A minibinder against Paenibacillus larvae ureidoglycolate dehydrogenase

One phenylalanine stood out on the target, ureidoglycolate dehydrogenase from Paenibacillus larvae: it projected from a strand and met a helix and two strands of the starting 74-residue minibinder. All structures and binding outcomes here came from computer prediction, and none was measured at the bench.

The target sequence: MRETFPRTKTYTIESLHQKVQNRFEQAGLSEYQAREMSEQLLYAEMRGISSHGLVRIKWVTEQLHKYPLKNVRLLLQNREAELYDADGVLGYLALNEVAEKQQRFEGQTIKFIGIRNTYPTGALSHFSEKLAAKGWIVLMSSTSPAV

The starting binder: MDLEDYKVAFVIVSSSKSGKGQKKQYKIALKLKEKFEAKGKTVIILDANKSSDEELKKAQEENPDIIILSPIPN

That phenylalanine was the target's Phe112. The binder's first strand ran between the target strand carrying it and another carrying Leu139 and Ser141, hydrogen-bonded to both through its backbone. The binder's second helix and third strand lay against target Leu76 and Leu83. A script made substitutions in the binder, and each candidate was compared with the incumbent, the best design up to that point.

The first candidate, I12M with D65N, was predicted to bind far worse. Binder Ile12 had paired through its backbone with target Ile113 and Ile115, and binder Asp65 had formed a salt bridge with target Arg79. Methionine lacks isoleucine's strand-favoring branch and asparagine lacks the charge, but no reliable complex emerged to show which mattered.

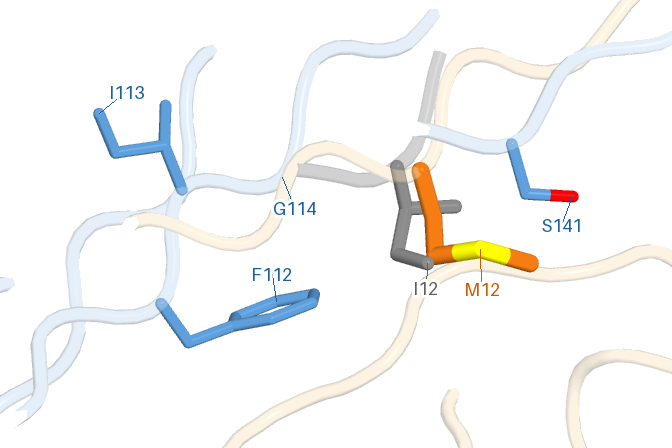
I12M near target Phe112, Ile113, Gly114 and Ser141, with the old side chain gray, the new one orange and the target's residues blue. These views use one predicted model apiece and draw its polar contacts as dashes; a bond that most other predictions lack is treated as absent in the text.

With E4I, A9N and D65V, the modelled interaction got much weaker, and the binder's placement became uncertain. Its Glu4 had only grazed the target, but Ala9 had rested on target Trp136 from within the paired strand. A larger, polar asparagine may have fitted poorly there, while valine could not keep the salt bridge to target Arg79.

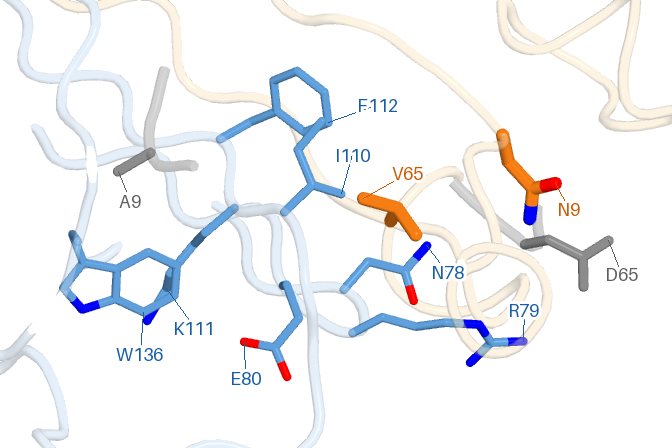
A9N and D65V, laid onto the earlier design's pose, with target Arg79, Phe112 and Trp136.

L32I and L69N together were predicted to weaken binding severely. Both binder leucines had contacted target Phe112, and Leu69 had also reached target Leu83 and Ile113. The model could not place this candidate with confidence. An amide among those oily side chains was a plausible cause, though the helix substitution could have contributed.

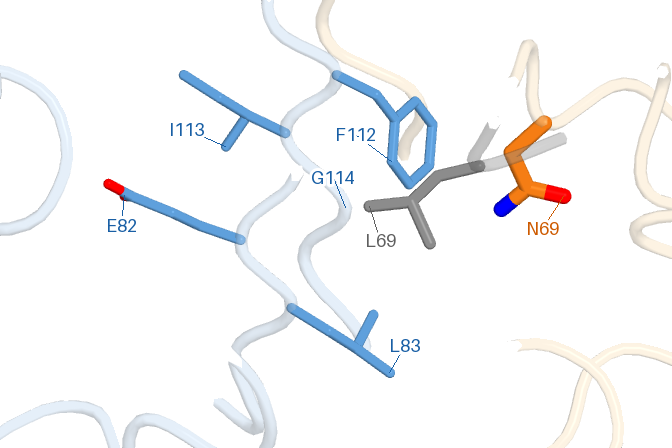
L69N beside target Leu83, Phe112 and Ile113.

The modelled interface deteriorated sharply under F36R, S51H and L56I, leaving no dependable arrangement. In the binder, Phe36 had brushed target Ile110, the Ser51 backbone had bonded to target Arg116, and Leu56 had nestled against target Leu75, Leu76 and Leu83. The candidate added charge, enlarged a loop residue and put a less helix-friendly side chain in a helix, all at once.

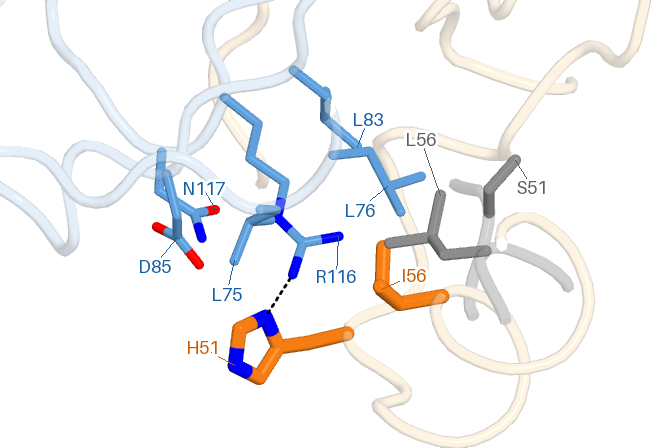
L56I and S51H with target Leu75, Leu76, Leu83 and Arg116.

Next came F10M with S15Q, and a far weaker modelled interaction. Binder Phe10 had lain against target Phe112 and Leu139 while pairing with the neighboring backbone, and binder Ser15 had touched target Tyr119. No trustworthy complex was obtained. Flexible methionine may have been a poor replacement for a flat ring, or glutamine too long for the loop.

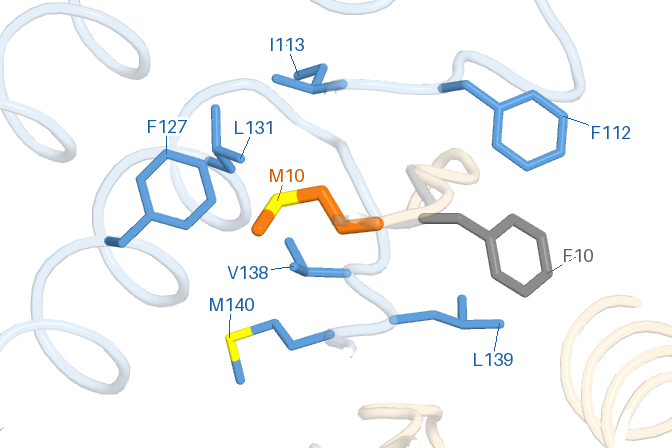
F10M among target Phe112, Ile113, Leu139 and Met140.

S51A with I68M was predicted to bind better and became the incumbent. Binder Ala51 kept the backbone bond to target Arg116, so that bond needed no hydroxyl, and binder Met68 met target Phe112 as isoleucine had. Elsewhere in the binder, Ser15 gained a backbone bond to target Thr143, Gln60 traded its bond to target Gln77 for contact with target Leu76, and Ile67 left that leucine. These small rearrangements did not clearly explain the gain.

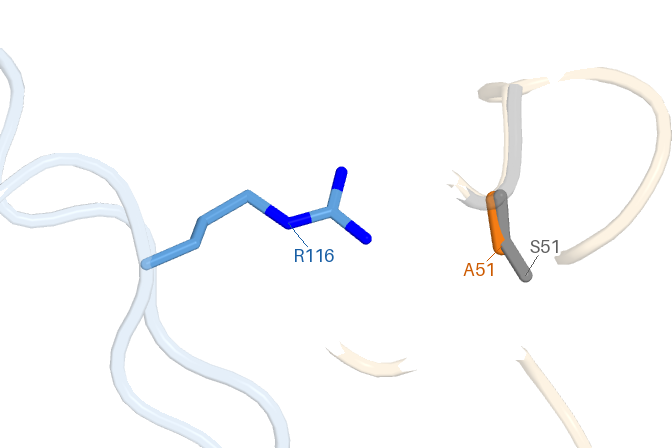
S51A next to target Arg116.

The modelled interface improved with A48V, N49A and L69I, which were carried forward too. Binder Val48 kept its backbone bond to target Arg116 and added contact with target Gly114. Binder Ile69 still met target Ala81, Leu83 and Phe112, but exchanged Ile113 for Gly114. Glycine has no side chain, so the two branched residues may have filled the space above it. Binder Ala49 remained peripheral, while binder Pro71 reached target Thr143 and Ser15 lost its new backbone bond. No single substitution could be credited.

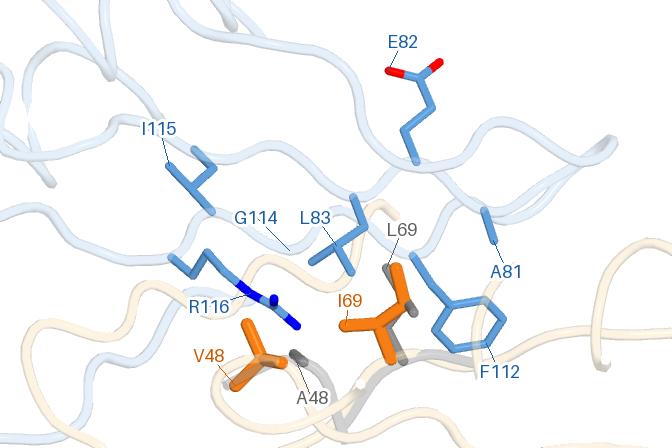
L69I and A48V with target Leu83, Phe112, Gly114 and Arg116.

A candidate carrying E4D, L46F and A49V was predicted to bind much worse. Binder Asp4 and Phe46 only skimmed the target, like their predecessors. Binder Val49 gained a backbone bond to target Arg116, and binder Val13 and Ile67 picked up hydrophobic contacts. Nothing in these contacts accounted for the decline.

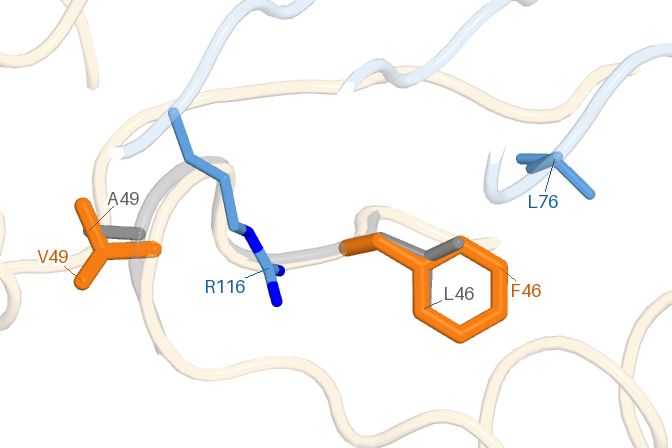
A49V and L46F with target Leu76 and Arg116.

V11L, I12H and I67F made the modelled interaction weaker. Binder Leu11 exchanged target Phe127 for Ile115, His12 added a hydrogen bond to target Ser141, and Phe67 exchanged target Ala81 for Leu76. The pairing at binder positions 11 and 12 survived, but binder Gln25 lost its own bond to Ser141, Ser14 its bond to target Thr143, and Val13 its contact with target Pro120. The histidine may simply have displaced an existing partner.

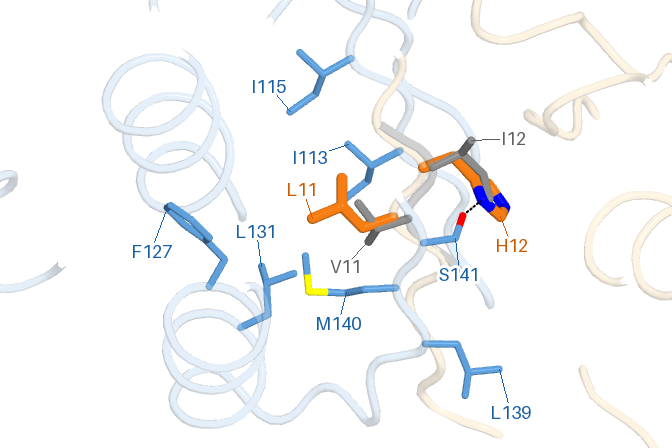
V11L and I12H with target Ile113, Ile115, Phe127, Met140 and Ser141.

Predicted binding also weakened with K7Q, F10P and L32F. Binder Pro10 lost the backbone bonds to target Lys111 and Ile113 and the contact with target Leu139; proline has no amide hydrogen to donate and suits a paired strand poorly. Binder Gln7 let go of target Ile137, and binder Val8 lost its pairing as well. Binder Phe32 and Phe36 now met target Ile110 and Phe112 respectively, apparently without making up the loss.

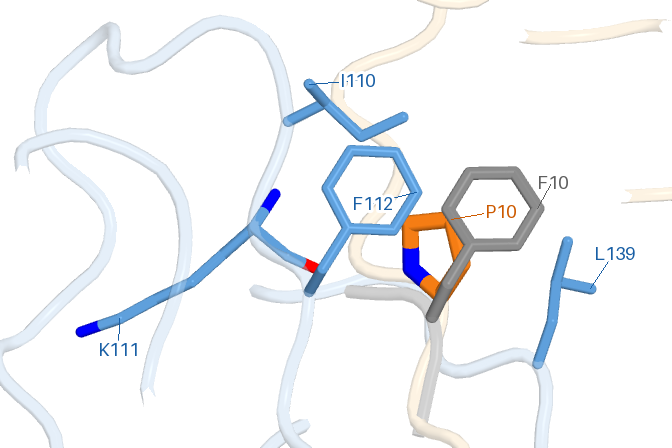
F10P beside target Ile110, Lys111, Phe112 and Leu139.

For E4A with S14N, the modelled interface deteriorated greatly and no convincing placement remained. Binder Glu4 had been marginal, whereas Ser14 had made backbone bonds to target Ile115, Asn117 and Thr118 and a further bond to Thr143. That made the larger asparagine the likelier culprit, though it was not tested alone.

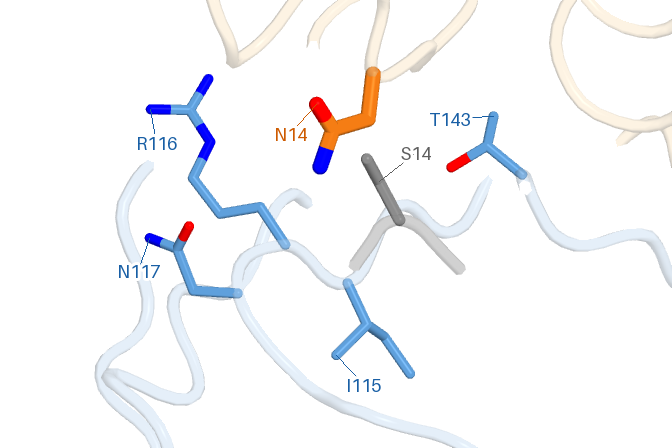
S14N, laid onto the earlier design's pose, with target Ile115, Asn117 and Thr143.

Q25E, D47G and A51Y were predicted to weaken binding drastically, again without a settled complex. Binder Gln25 had hydrogen-bonded to target Ser141, and the backbones of binder Asp47 and Ala51 had held target Arg116. Glutamate brought charge to a neutral contact, glycine may have loosened the backbone, and tyrosine, like histidine earlier, may have been too bulky at position 51.

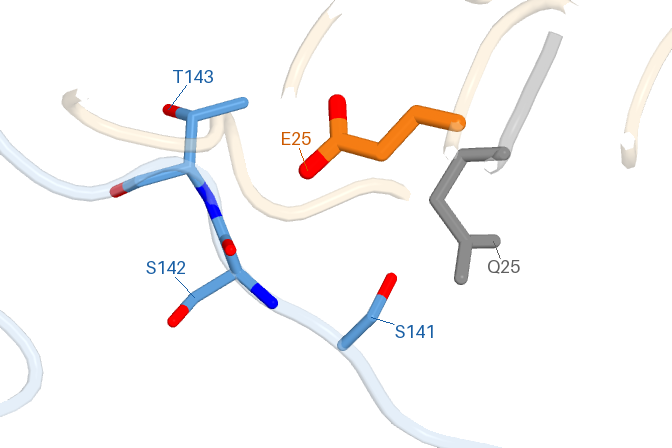
Q25E, laid onto the earlier design's pose, with target Ser141, Ser142 and Thr143.

The combination of V13L, S16T and Q60G gave a much weaker modelled interaction. Binder Leu13 kept its strand pairing and its contact with target Leu95, but exchanged target Pro120 for Ile115 and Ser142. Binder Thr16 made no lasting contact, and Gly60 gave up target Leu76. Glycine also tends to destabilize helices, so the cost may have extended beyond that contact.

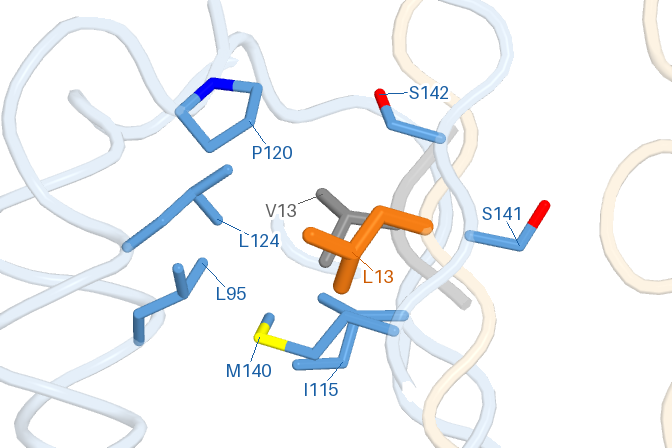
V13L among target Leu95, Ile115, Pro120 and Ser142.

V13F, L46Y and L56I produced a candidate predicted to bind far worse, with its position on the target unresolved. Binder Val13 had fitted against target Leu95 and Pro120, and a ring may have overfilled that space. Binder Leu46 had scarcely reached target Leu76, but the change to binder Leu56, within the leucine cluster, offered another explanation.

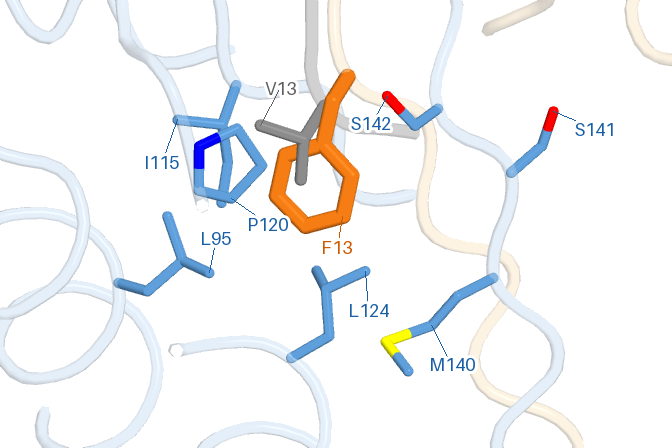
V13F among target Leu95, Ile115, Pro120 and Leu124.

Under S16D, L56I and Q60E, the modelled interface deteriorated steeply, and the binder found no clear seat. Its Ser16 had been at the fringe, while Leu56 and Gln60 had shared target Leu76. A charge beside that leucine could have been costly. Every candidate containing L56I had now fared badly, although always alongside other substitutions.

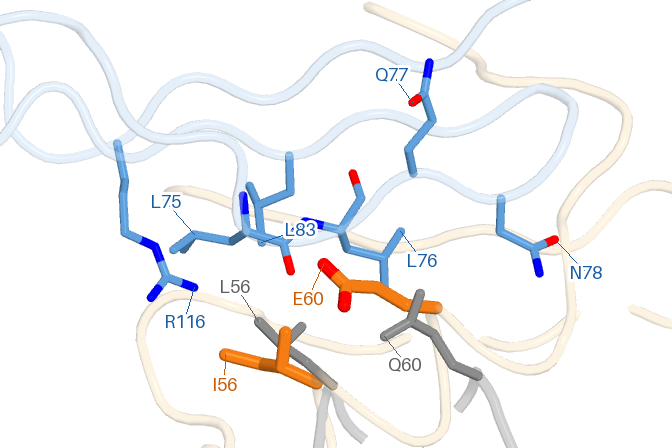
Q60E and L56I, laid onto the earlier design's pose, with target Leu75, Leu76 and Leu83.

S16L with A49W was predicted to weaken binding greatly. Binder Leu16 made only glancing contacts, but Trp49 bonded through its backbone to target Arg116 and spread over target Thr143, Ser144 and Pro145. Binder Gly19 and Gln22 gained bonds to Ser144, yet binder Ser14 and Gln22 lost their contacts with Thr143, and Ser15 left target Tyr119. The new contacts seemed to come at the expense of established ones.

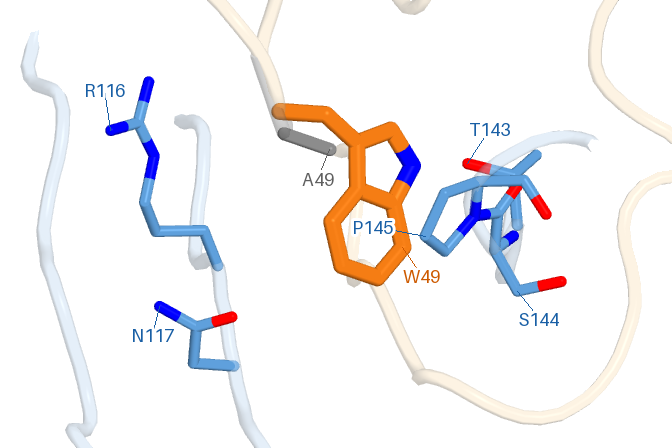
A49W with target Arg116, Thr143, Ser144 and Pro145.

The modelled interaction became far weaker with V8I and L56Y. Binder Ile8 kept the valine's contacts and added pairing with target Thr109. Binder Tyr56 still touched target Leu75 and Leu76 but no longer Leu83. The whole binder shifted, and its Gln22 and Pro71 left target Thr143, perhaps because the ring could not settle where leucine had.

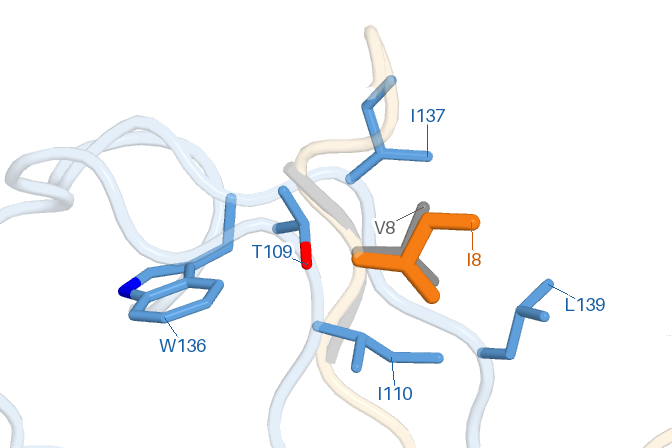
V8I beside target Thr109, Ile110, Ile137 and Leu139.

A candidate with S16N, I66V and I67E was predicted to bind much worse and yielded no credible complex. Binder Ser16 and Ile66 had hardly touched the target, whereas Ile67 had rested on target Asn78 and Ala81. Placing a charge at that packed position was a plausible, unproven cause.

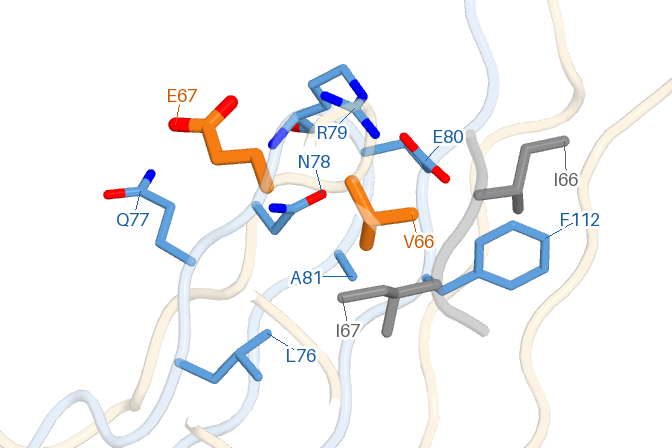
I67E and I66V, laid onto the earlier design's pose, with target Asn78, Arg79, Ala81 and Phe112.

With A9S, L56V and I67L, the modelled interface deteriorated heavily. Binder Ser9 lost both the contact with target Trp136 and the pairing with target Ile137 and Leu139. The shorter binder Val56 retained only Leu76 of the target's leucines, and binder Pro71 left target Thr143. Binder Leu67 added contact with target Leu76, which evidently did not compensate.

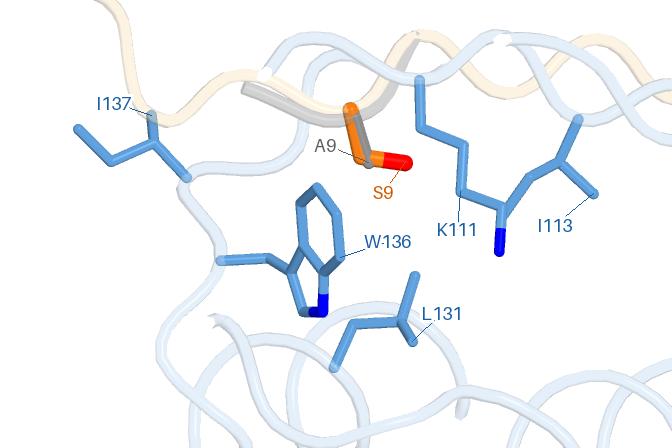
A9S near target Lys111, Ile113, Trp136 and Ile137.

The best design overall was therefore the incumbent carrying A48V, N49A, S51A, I68M and L69I. It was predicted to bind far better than the start, with a confidently modelled interface.

Its sequence: MDLEDYKVAFVIVSSSKSGKGQKKQYKIALKLKEKFEAKGKTVIILDVAKASDEELKKAQEENPDIIMISPIPN

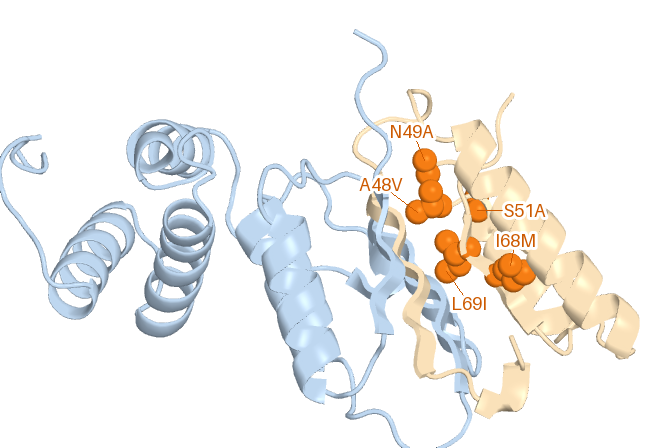
The whole final complex, with the target pale blue, the binder pale orange and the side chains that differ from the start as orange spheres.

What the predictions favored, above all, was an unbroken binder strand from Lys7 to Ser14, paired with the target on both sides. Along it they favored a small nonpolar Ala9 against target Trp136, aromatic Phe10 against target Phe112 and Leu139, branched Val11, Ile12 and Val13, and a small polar Ser14 by target Thr143. Neutral binder Gln25 supplied a hydrogen bond to target Ser141.

Beside that strand, they favored hydrophobic cover: binder Leu56 against the target's leucine cluster, Ile67 on target Ala81, Met68 and Ile69 on target Phe112, and Val48 over target Gly114. Target Arg116 was held by the binder's backbone, with alanines at positions 49 and 51, and target Arg79 by the loop around binder Asp65.

Since substitutions always came in groups, the cautions remained inferences. The predictions argued against proline in the paired strand, polar residues at binder positions 9 and 69, charge at 60 and 67, extra bulk at 13, 14, 49 and 51, and replacing Leu56. They gave no support to adding contacts at the cost of those already in place.